The target was a zinc finger CGNR domain-containing protein.

Target sequence: MLITHDTECALSILVELLNTAPEAGGSEQLADLDALGAFVAQREISEVDSLTAADLAAVHRVRGELRAVFSADTTAEAAELVNSLVAAAGTTPRLTNHDHHGWHIHYFAPHAALGDHLGAELGMALAFIVMAGERERLRRCEAPSCARVFVDLSRNRSRRYCDSRTCGNRLHVAAYRARQRSAESAESAESTESTEGTPAGVAG

Starting binder, a 77-residue minibinder: SKAARRRALRQILRQFQQLYEQIKRIARDNGEGSERLRELIEQVAAFIRWYAKQLQRARDDDDDDDDDDDDDHHHHH

Predicted complex (target, then binder):
Amino acid sequence: MLITHDTECALSILVELLNTAPEAGGSEQLADLDALGAFVAQREISEVDSLTAADLAAVHRVRGELRAVFSADTTAEAAELVNSLVAAAGTTPRLTNHDHHGWHIHYFAPHAALGDHLGAELGMALAFIVMAGERERLRRCEAPSCARVFVDLSRNRSRRYCDSRTCGNRLHVAAYRARQRSAESAESAESTESTEGTPAGVAG
Amino acid sequence: SKAARRRALRQILRQFQQLYEQIKRIARDNGEGSERLRELIEQVAAFIRWYAKQLQRARDDDDDDDDDDDDDHHHHH
Repeated sequence: MLITHDTECALSILVELLNTAPEAGGSEQLADLDALGAFVAQREISEVDSLTAADLAAVHRVRGELRAVFSADTTAEAAELVNSLVAAAGTTPRLTNHDHHGWHIHYFAPHAALGDHLGAELGMALAFIVMAGERERLRRCEAPSCARVFVDLSRNRSRRYCDSRTCGNRLHVAAYRARQRSAESAESAESTESTEGTPAGVAG
Repeated sequence: SKAARRRALRQILRQFQQLYEQIKRIARDNGEGSERLRELIEQVAAFIRWYAKQLQRARDDDDDDDDDDDDDHHHHH
């Protein structure tokens, strides 16, 4: 398999980026420069200059382009989309050993703005997936009402959820709370019937 | 355009070919991280082969689009 650990790391950042979008089932998580800065810092994305409003808009656009590759229906479509994306990002591969991670390849051009930086790094990770014939690993969470995505790196391609601790746990918690709400509604109806002569005078 | 897109894709291919040769030189000269560099060599070589096929498909599509089959009126010369 031609998927290196660097590619796996980039794919992790990719799915975290895709899952910041409203399409992943929530509000826009990259709503301002503070949120974008936190995203970059938390994922230790290297060689990022000061962020501007233009960077935020560009990241939103490249996120959409990356999602289109991620969700393409055929390998031919994915290949066309990713080739266009990496070309537009100004992809400029260069070998480096000077950033504490040993020998690896940077794909972004020197001084690239963040959108092009992410387009090159994450676009190339998708290109390697497409080239390896591994697109079936690019999956949407199977939990009901979850629109988040993940990359299934399991040996048997058997992973079903974006994160068992968050999405799988949320499913268990939601089922528990729904059962509890039904019990509380029954108890409240019973309590309302039981309390018709009481606490209004007490609370005042 | 299709032509501008093909030029951009060719530029990317040339840069990966140069990178491939660079990694090979460093791997010969440096035992440290040799397994790491071998992984990069294999990945870049596979990408070069795959990408060259993408460029050939793009060229073939353009050739099909440029055929003289539209509005052929050979007796009008």

All structures and outcomes described here were predicted by a model, and none was measured in an experiment.

## Trial 1: Ile26Val

Ile26, on the binder's first helix, rested against the target's Trp103. Swapping it for valine was predicted to improve binding, and this design became the current lead. Val26 kept the contact with Trp103 and also met the target's Leu95. Valine is branched and nonpolar like isoleucine but one carbon smaller, which may have let the helix settle more snugly against this hydrophobic patch.

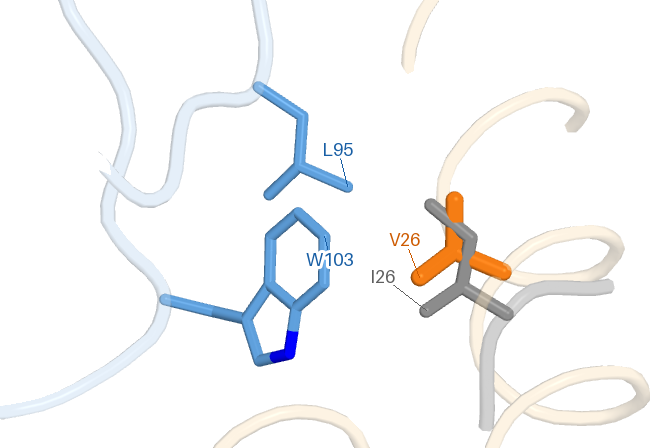
The Ile26Val swap, with the old side chain in gray, the new one in orange and the target's Leu95 and Trp103 in blue. In every panel, a dashed line is a polar contact in that particular model; a bond that most other predictions lack is treated as absent in the text.

## Trial 2: Arg36Trp

On the binder's second helix, Arg36 formed a salt bridge with the target's Asp6, hydrogen-bonded to the backbone of its Trp103 and lay against that same residue. With tryptophan in its place, computed binding went down sharply. Trp36 still touched Trp103 but made neither polar interaction, and the binder's Leu19 lost contact with the target's Pro93. A bulky, rigid ring was probably a poor substitute for a flexible hydrogen-bond donor here.

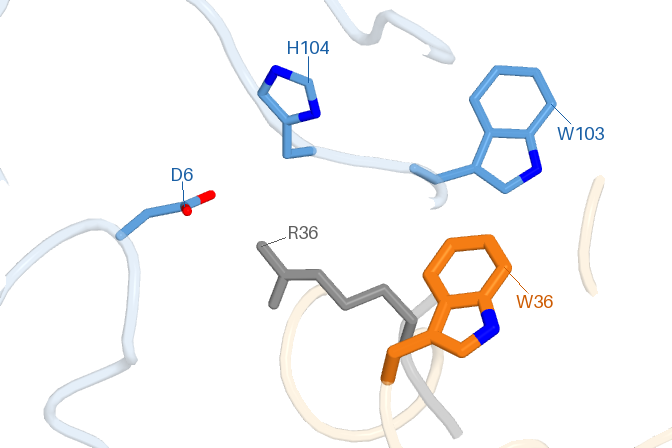
Arg36Trp, shown with the target's Asp6, Trp103 and His104.

## Trial 3: Ala8Gly

Ala8, early in the first helix, only grazed the target's Ala87. Replacing it with glycine left computed binding about where it was, so the current lead stayed. Gly8 grazed Ala87 too, suggesting that the missing methyl group had contributed little.

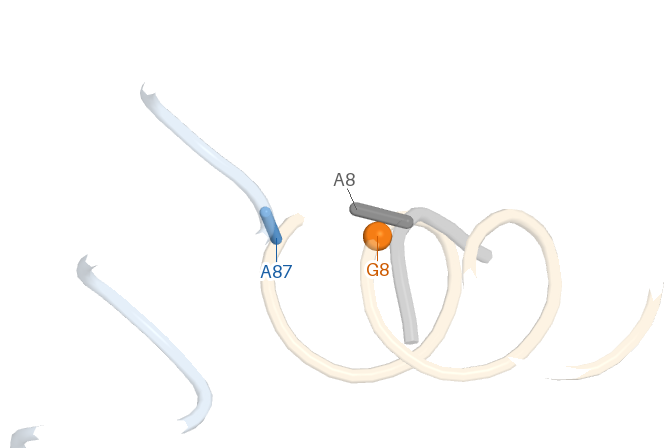
Ala8Gly beside the target's Ala87.

## Trial 4: Asn30Ile

The binder's Asn30, toward the end of the first helix, made only glancing contact with the target's Trp103. The swap to isoleucine was predicted to bind about as tightly as the current lead and was not kept. Ile30 did pack against Trp103, and the binder's Leu37 gained contact with the target's Leu95. Other binder residues already covered Trp103, so further nonpolar surface may have had little to add.

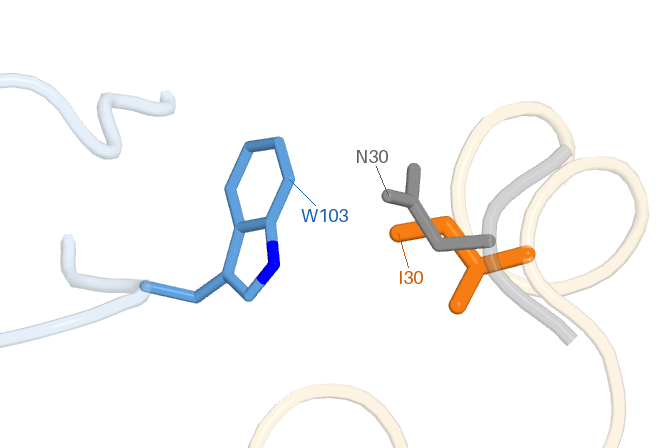
Asn30Ile next to the target's Trp103.

## Trial 5: Gln54Glu

Gln54, on the second helix, brushed the target's Ala79 and Asn83. Glutamate kept much the same shape while adding a negative charge, and the modelled interaction was essentially unchanged. Glu54 brushed the same residues, while the binder's Ile12 lost contact with the target's Thr91. Such light contact probably left the charge little to help or hinder, and the current lead retained glutamine.

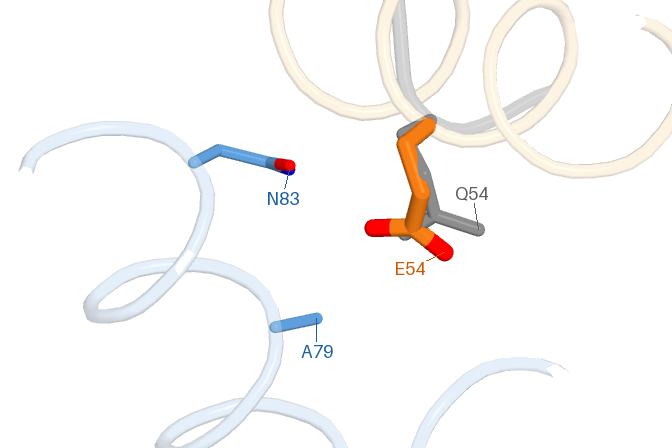
Gln54Glu with the target's Ala79 and Asn83.

## Trial 6: Asn30His

This trial put histidine in place of Asn30, at the fringe of the target's Trp103. By the score it was about level with the current lead, which stood. His30 lay against Trp103, but as with isoleucine, fuller contact brought no clear gain. The position appeared to matter little to the interface.

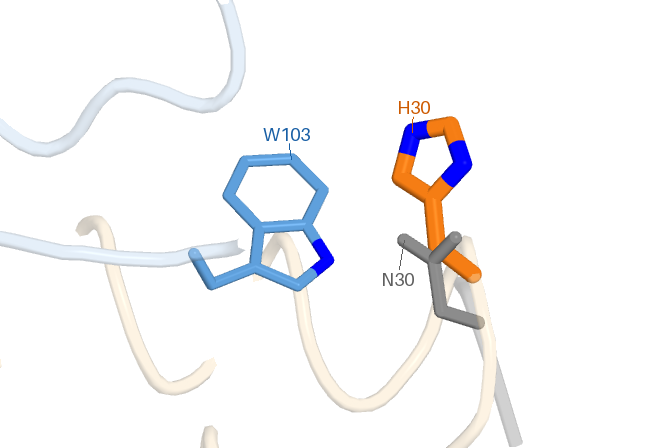
Asn30His alongside the target's Trp103.

## Trial 7: Trp50Phe

In the current lead, Trp50 on the second helix pressed against the target's Ala79, Asn83 and Met131. With phenylalanine there, the design was predicted to bind more tightly, and it became the current lead, carrying both Val26 and Phe50.

Phe50 sat against Val130 and Met131, and the surrounding contacts shifted. The binder's Gln43 gained a hydrogen bond to the target's Tyr107, Phe47 reached Ala127, and Gln54 hydrogen-bonded to Asn83. On the first helix, Leu9 came away from the target's Asn83, and Ile12 from Ala87 and Thr91. The smaller ring may have suited the nonpolar surface better and let the second helix seat more closely, although no single new contact could be credited with the gain.

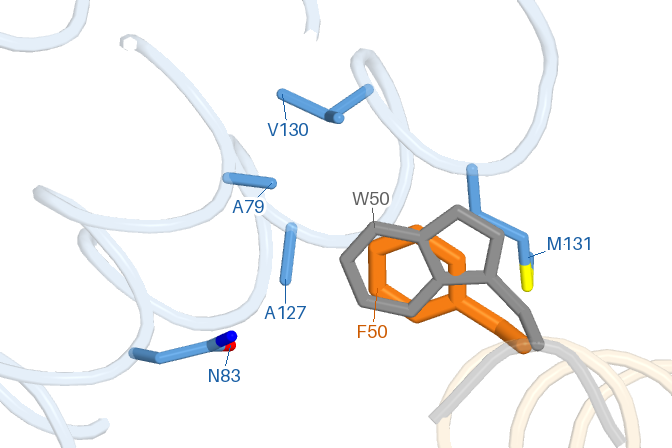
Trp50Phe among the target's Ala79, Asn83, Ala127, Val130 and Met131.

## Trial 8: Ala46Gly

The binder's Ala46, a turn from Phe50, nestled against the target's Met1 and Met131. Trimming it to glycine made no appreciable difference to computed binding, and the swap was not adopted. Gly46 only skimmed those methionines, so the methyl group's packing seemed to be a minor contribution.

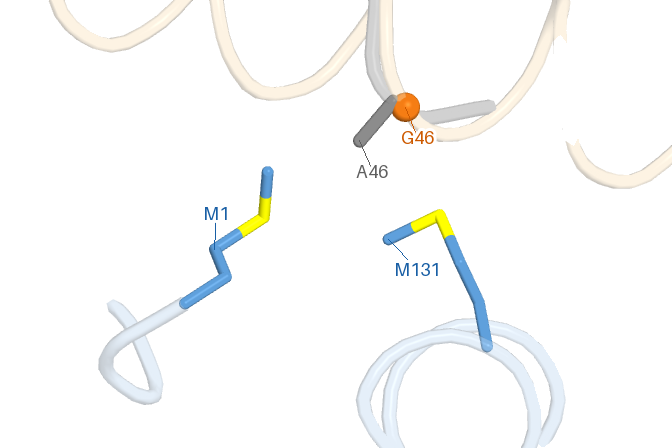
Ala46Gly with the target's Met1 and Met131.

## Trial 9: Ala8Gly

Ala8 still only grazed the target's Ala87 when glycine was tried again, now in the design containing Phe50. The modelled interaction held roughly steady, and alanine stayed. Gly8 had no lasting contact with the target at all, which supported the view that this position was peripheral.

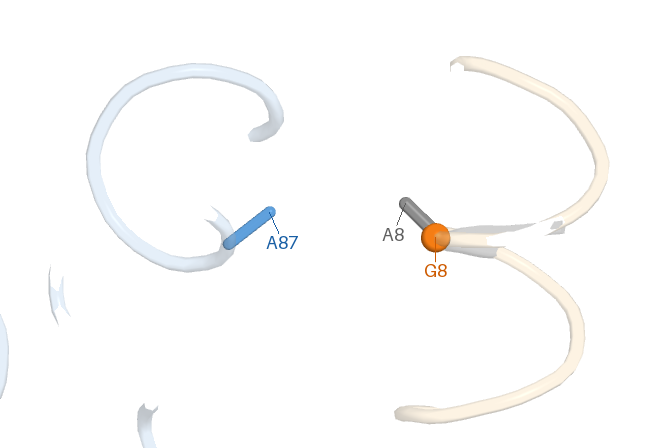
Ala8Gly near the target's Ala87.

## Trial 10: Arg36Trp

Tryptophan was also retried at position 36, where the current lead's arginine paired with the target's Asp6 and both touched Trp103 and bonded to its backbone. The result was far inferior by the score. Trp36 lay against the target's Gly102 and Trp103, again with neither polar interaction. The target's Asn83 also traded its hydrogen bond with the binder's Gln54 for one with Tyr51. A large predicted loss in both backgrounds pointed to a local cause, probably the ring's bulk, the missing polar interactions or both.

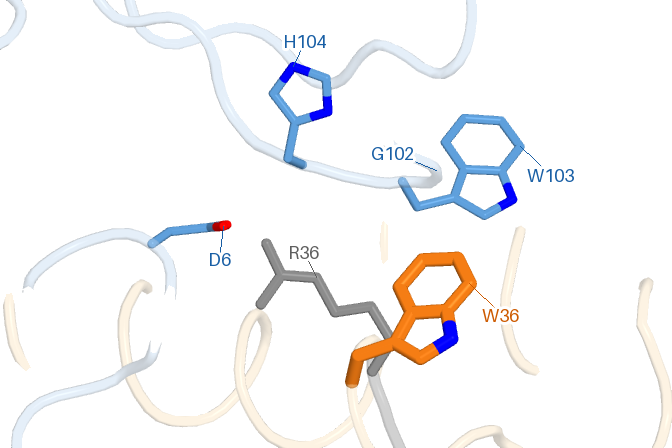
Arg36Trp with the target's Asp6, Gly102, Trp103 and His104.

## Trial 11: Asn30Glu

Asn30, still at the edge of the target's Trp103, was swapped for glutamate. Computed binding hardly moved, and the current lead was retained. Glu30 made the same faint contact as asparagine. Nonpolar, aromatic and acidic replacements had now all been tolerated, as might be expected at a largely exposed rim position.

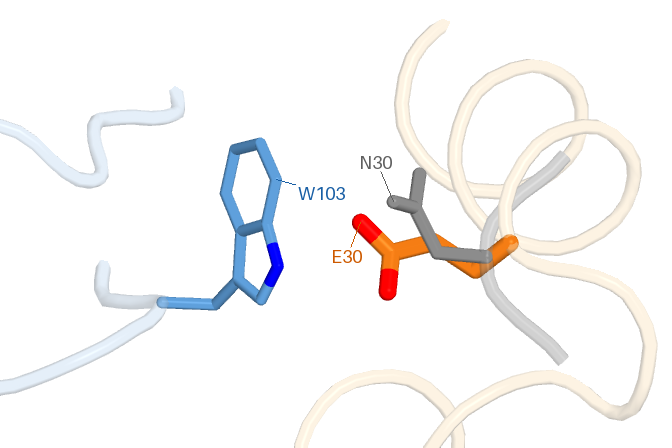
Asn30Glu beside the target's Trp103.

## Trial 12: His77Gln

His77, the binder's C-terminal residue, lay in a loop with no stable contact to the target. Glutamine was predicted neither to improve nor to impair binding noticeably, and it was not carried forward. Gln77 was equally detached, which likely explained the lack of effect.

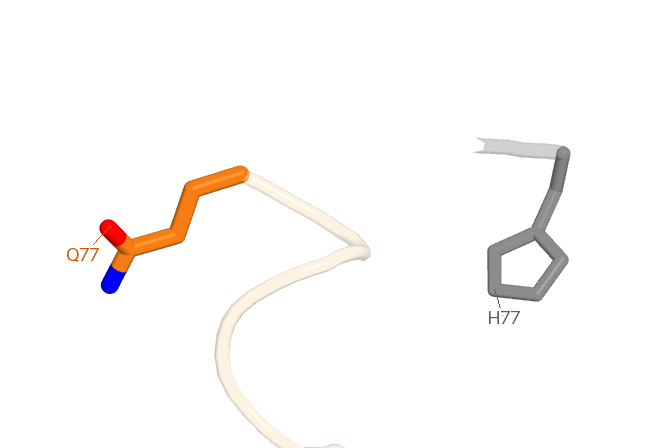
His77Gln, with the old binder laid onto the new pose and no target residue near enough to draw.

## Trial 13: Ile23Lys

Ile23, on the first helix a turn from Val26, packed against the target's Leu95. When lysine replaced it, the modelled interaction got weaker, so isoleucine was kept. Lys23 made no consistent target contact, and the binder's Leu19 lost touch with the target's Ile105. New contacts from the binder's Leu40 to Leu95, and a hydrogen bond from its Tyr51 to Asn83, did not make up the difference. A charged group is costly to bury, so lysine probably turned toward solvent and gave up the hydrophobic packing.

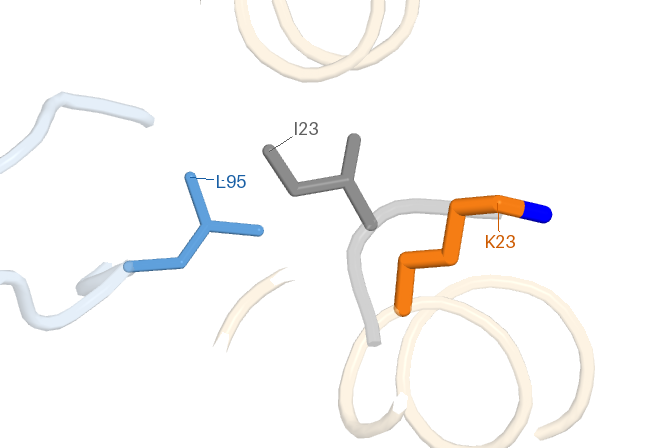
Ile23Lys with the target's Leu95.

## Trial 14: Arg36His

This trial swapped histidine for Arg36, the binder's link to the target's Asp6 and to Trp103 and its backbone. The design was predicted to bind about as well as the current lead, which kept arginine. His36 preserved the hydrogen bond to the Trp103 backbone while giving up both the salt bridge and the packing.

That result refined the reading of the tryptophan trials. The salt bridge appeared dispensable, at least with histidine present. Arginine and histidine shared the backbone hydrogen bond that tryptophan lacked, making it the likelier requirement, though tryptophan's size remained a possible cause.

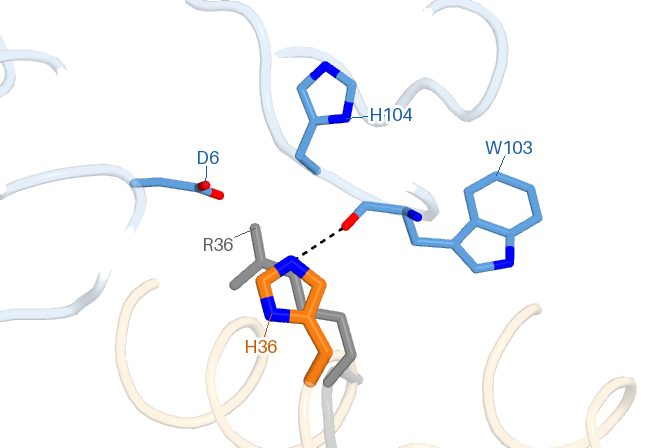
Arg36His with the target's Asp6, Trp103 and His104.

## Trial 15: Phe16Tyr

Phe16, midway along the first helix, sat among the target's Pro93, Tyr107 and Met124. Tyrosine added just a hydroxyl group, and computed binding went down steeply, leaving the current lead in place. Tyr16 touched the same residues, so the contacts did not explain the drop. Possibly the hydroxyl crowded a tight pocket or was buried without a hydrogen-bonding partner.

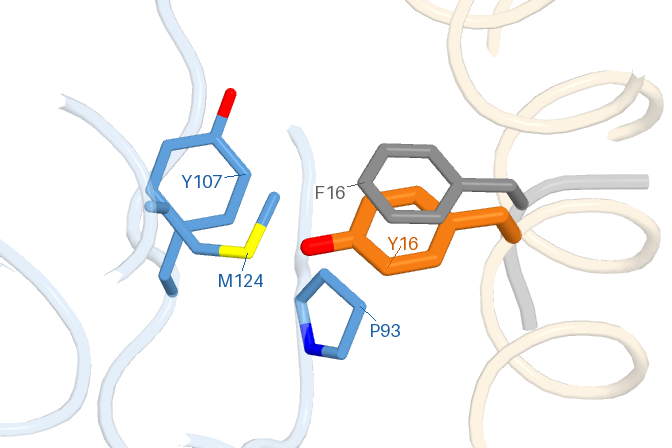
Phe16Tyr among the target's Pro93, Tyr107 and Met124.

## Trial 16: Asp66Pro

Asp66 lay in the acidic stretch late in the binder's second helix and had no steady hold on the target. With proline there, the design was comparable by the score and did not displace the current lead. Pro66 also stayed clear of the target. Proline tends to break helices, but any disruption was presumably too remote from the interface to matter.

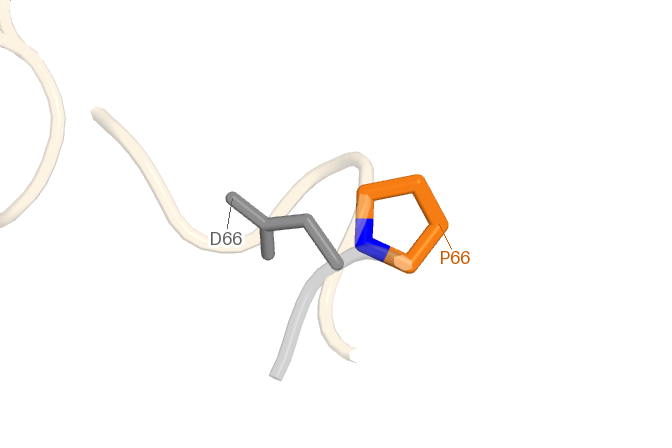
Asp66Pro, with the old binder laid onto the new pose and no target residue within drawing range.

## Trial 17: Leu19Ala

Leu19, on the first helix, spanned the target's Pro93, Arg94, Leu95 and Ile105. Shortening it to alanine left predicted binding about the same, and leucine was retained. Ala19 reached only Pro93. Elsewhere, the binder's Gln11 packed against the target's Ala87 and hydrogen-bonded to its backbone, and Ile12 met Asn83, while Gln15 left Pro93 and Ala46 left Met1. The new contacts may have offset the losses, so the result did not establish that Leu19 contributed nothing.

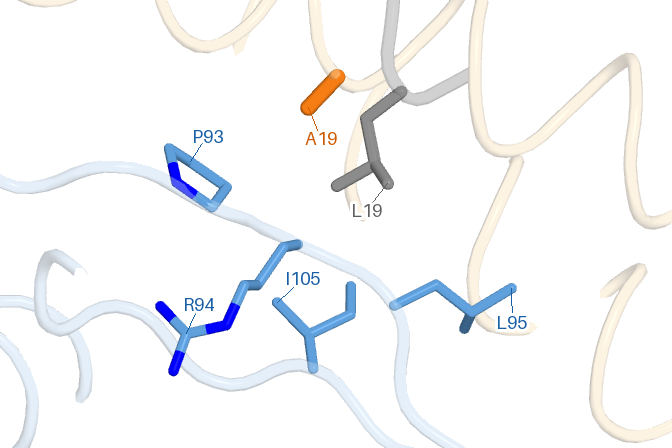
Leu19Ala with the target's Pro93, Arg94, Leu95 and Ile105.

## The best design

The best design carried Ile26Val and Trp50Phe. It was predicted to bind much more tightly than the starting binder, with a confidently modelled interface.

Final sequence: SKAARRRALRQILRQFQQLYEQIKRVARDNGEGSERLRELIEQVAAFIRFYAKQLQRARDDDDDDDDDDDDDHHHHH

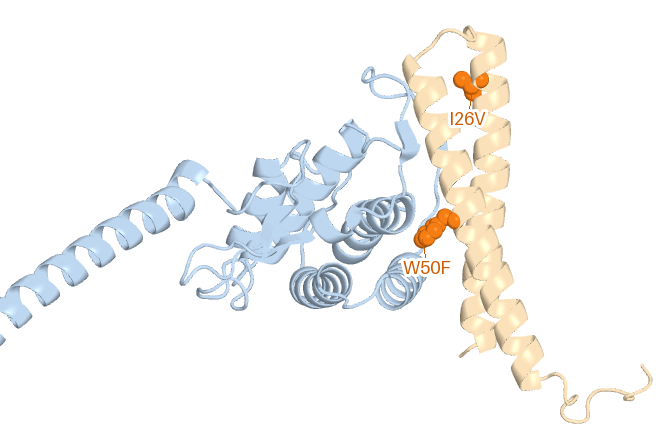
The whole final complex, with the target in pale blue, the binder in pale orange and the side chains that differ from the start as orange spheres.

## What the target wants

The predictions favored two binder helices presenting well-fitted nonpolar side chains. On the first, they favored phenylalanine at position 16 against the target's Pro93, Tyr107 and Met124, a hydrophobic residue at 23 against Leu95, and compact valine at 26 against Leu95 and Trp103. On the second, they favored phenylalanine over tryptophan at 50, against the target's Val130 and Met131. Both predicted gains came from slightly smaller side chains that stayed hydrophobic.

At binder position 36, the predictions favored a side chain able to hydrogen-bond to the target's Trp103 backbone, with arginine and histidine both serving. The binder's Leu37 and Leu40 also packed around Trp103, Phe47 covered the target surface from Met124 to Met131, Gln43 bonded to Tyr107, and Arg5 formed a salt bridge with Glu80. These binder positions were never varied, so their importance was untested.

The swaps to avoid, by the predictions, were tyrosine at 16, tryptophan at 36 and, less severely, lysine at 23. Those tried at binder positions 8, 19, 30, 46, 54, 66 and 77 changed computed binding little, although position 54 was tested only before it gained its hydrogen bond to the target's Asn83. Overall, the predictions favored a close fit in the hydrophobic patches and an intact backbone hydrogen bond over extra contact at the rim.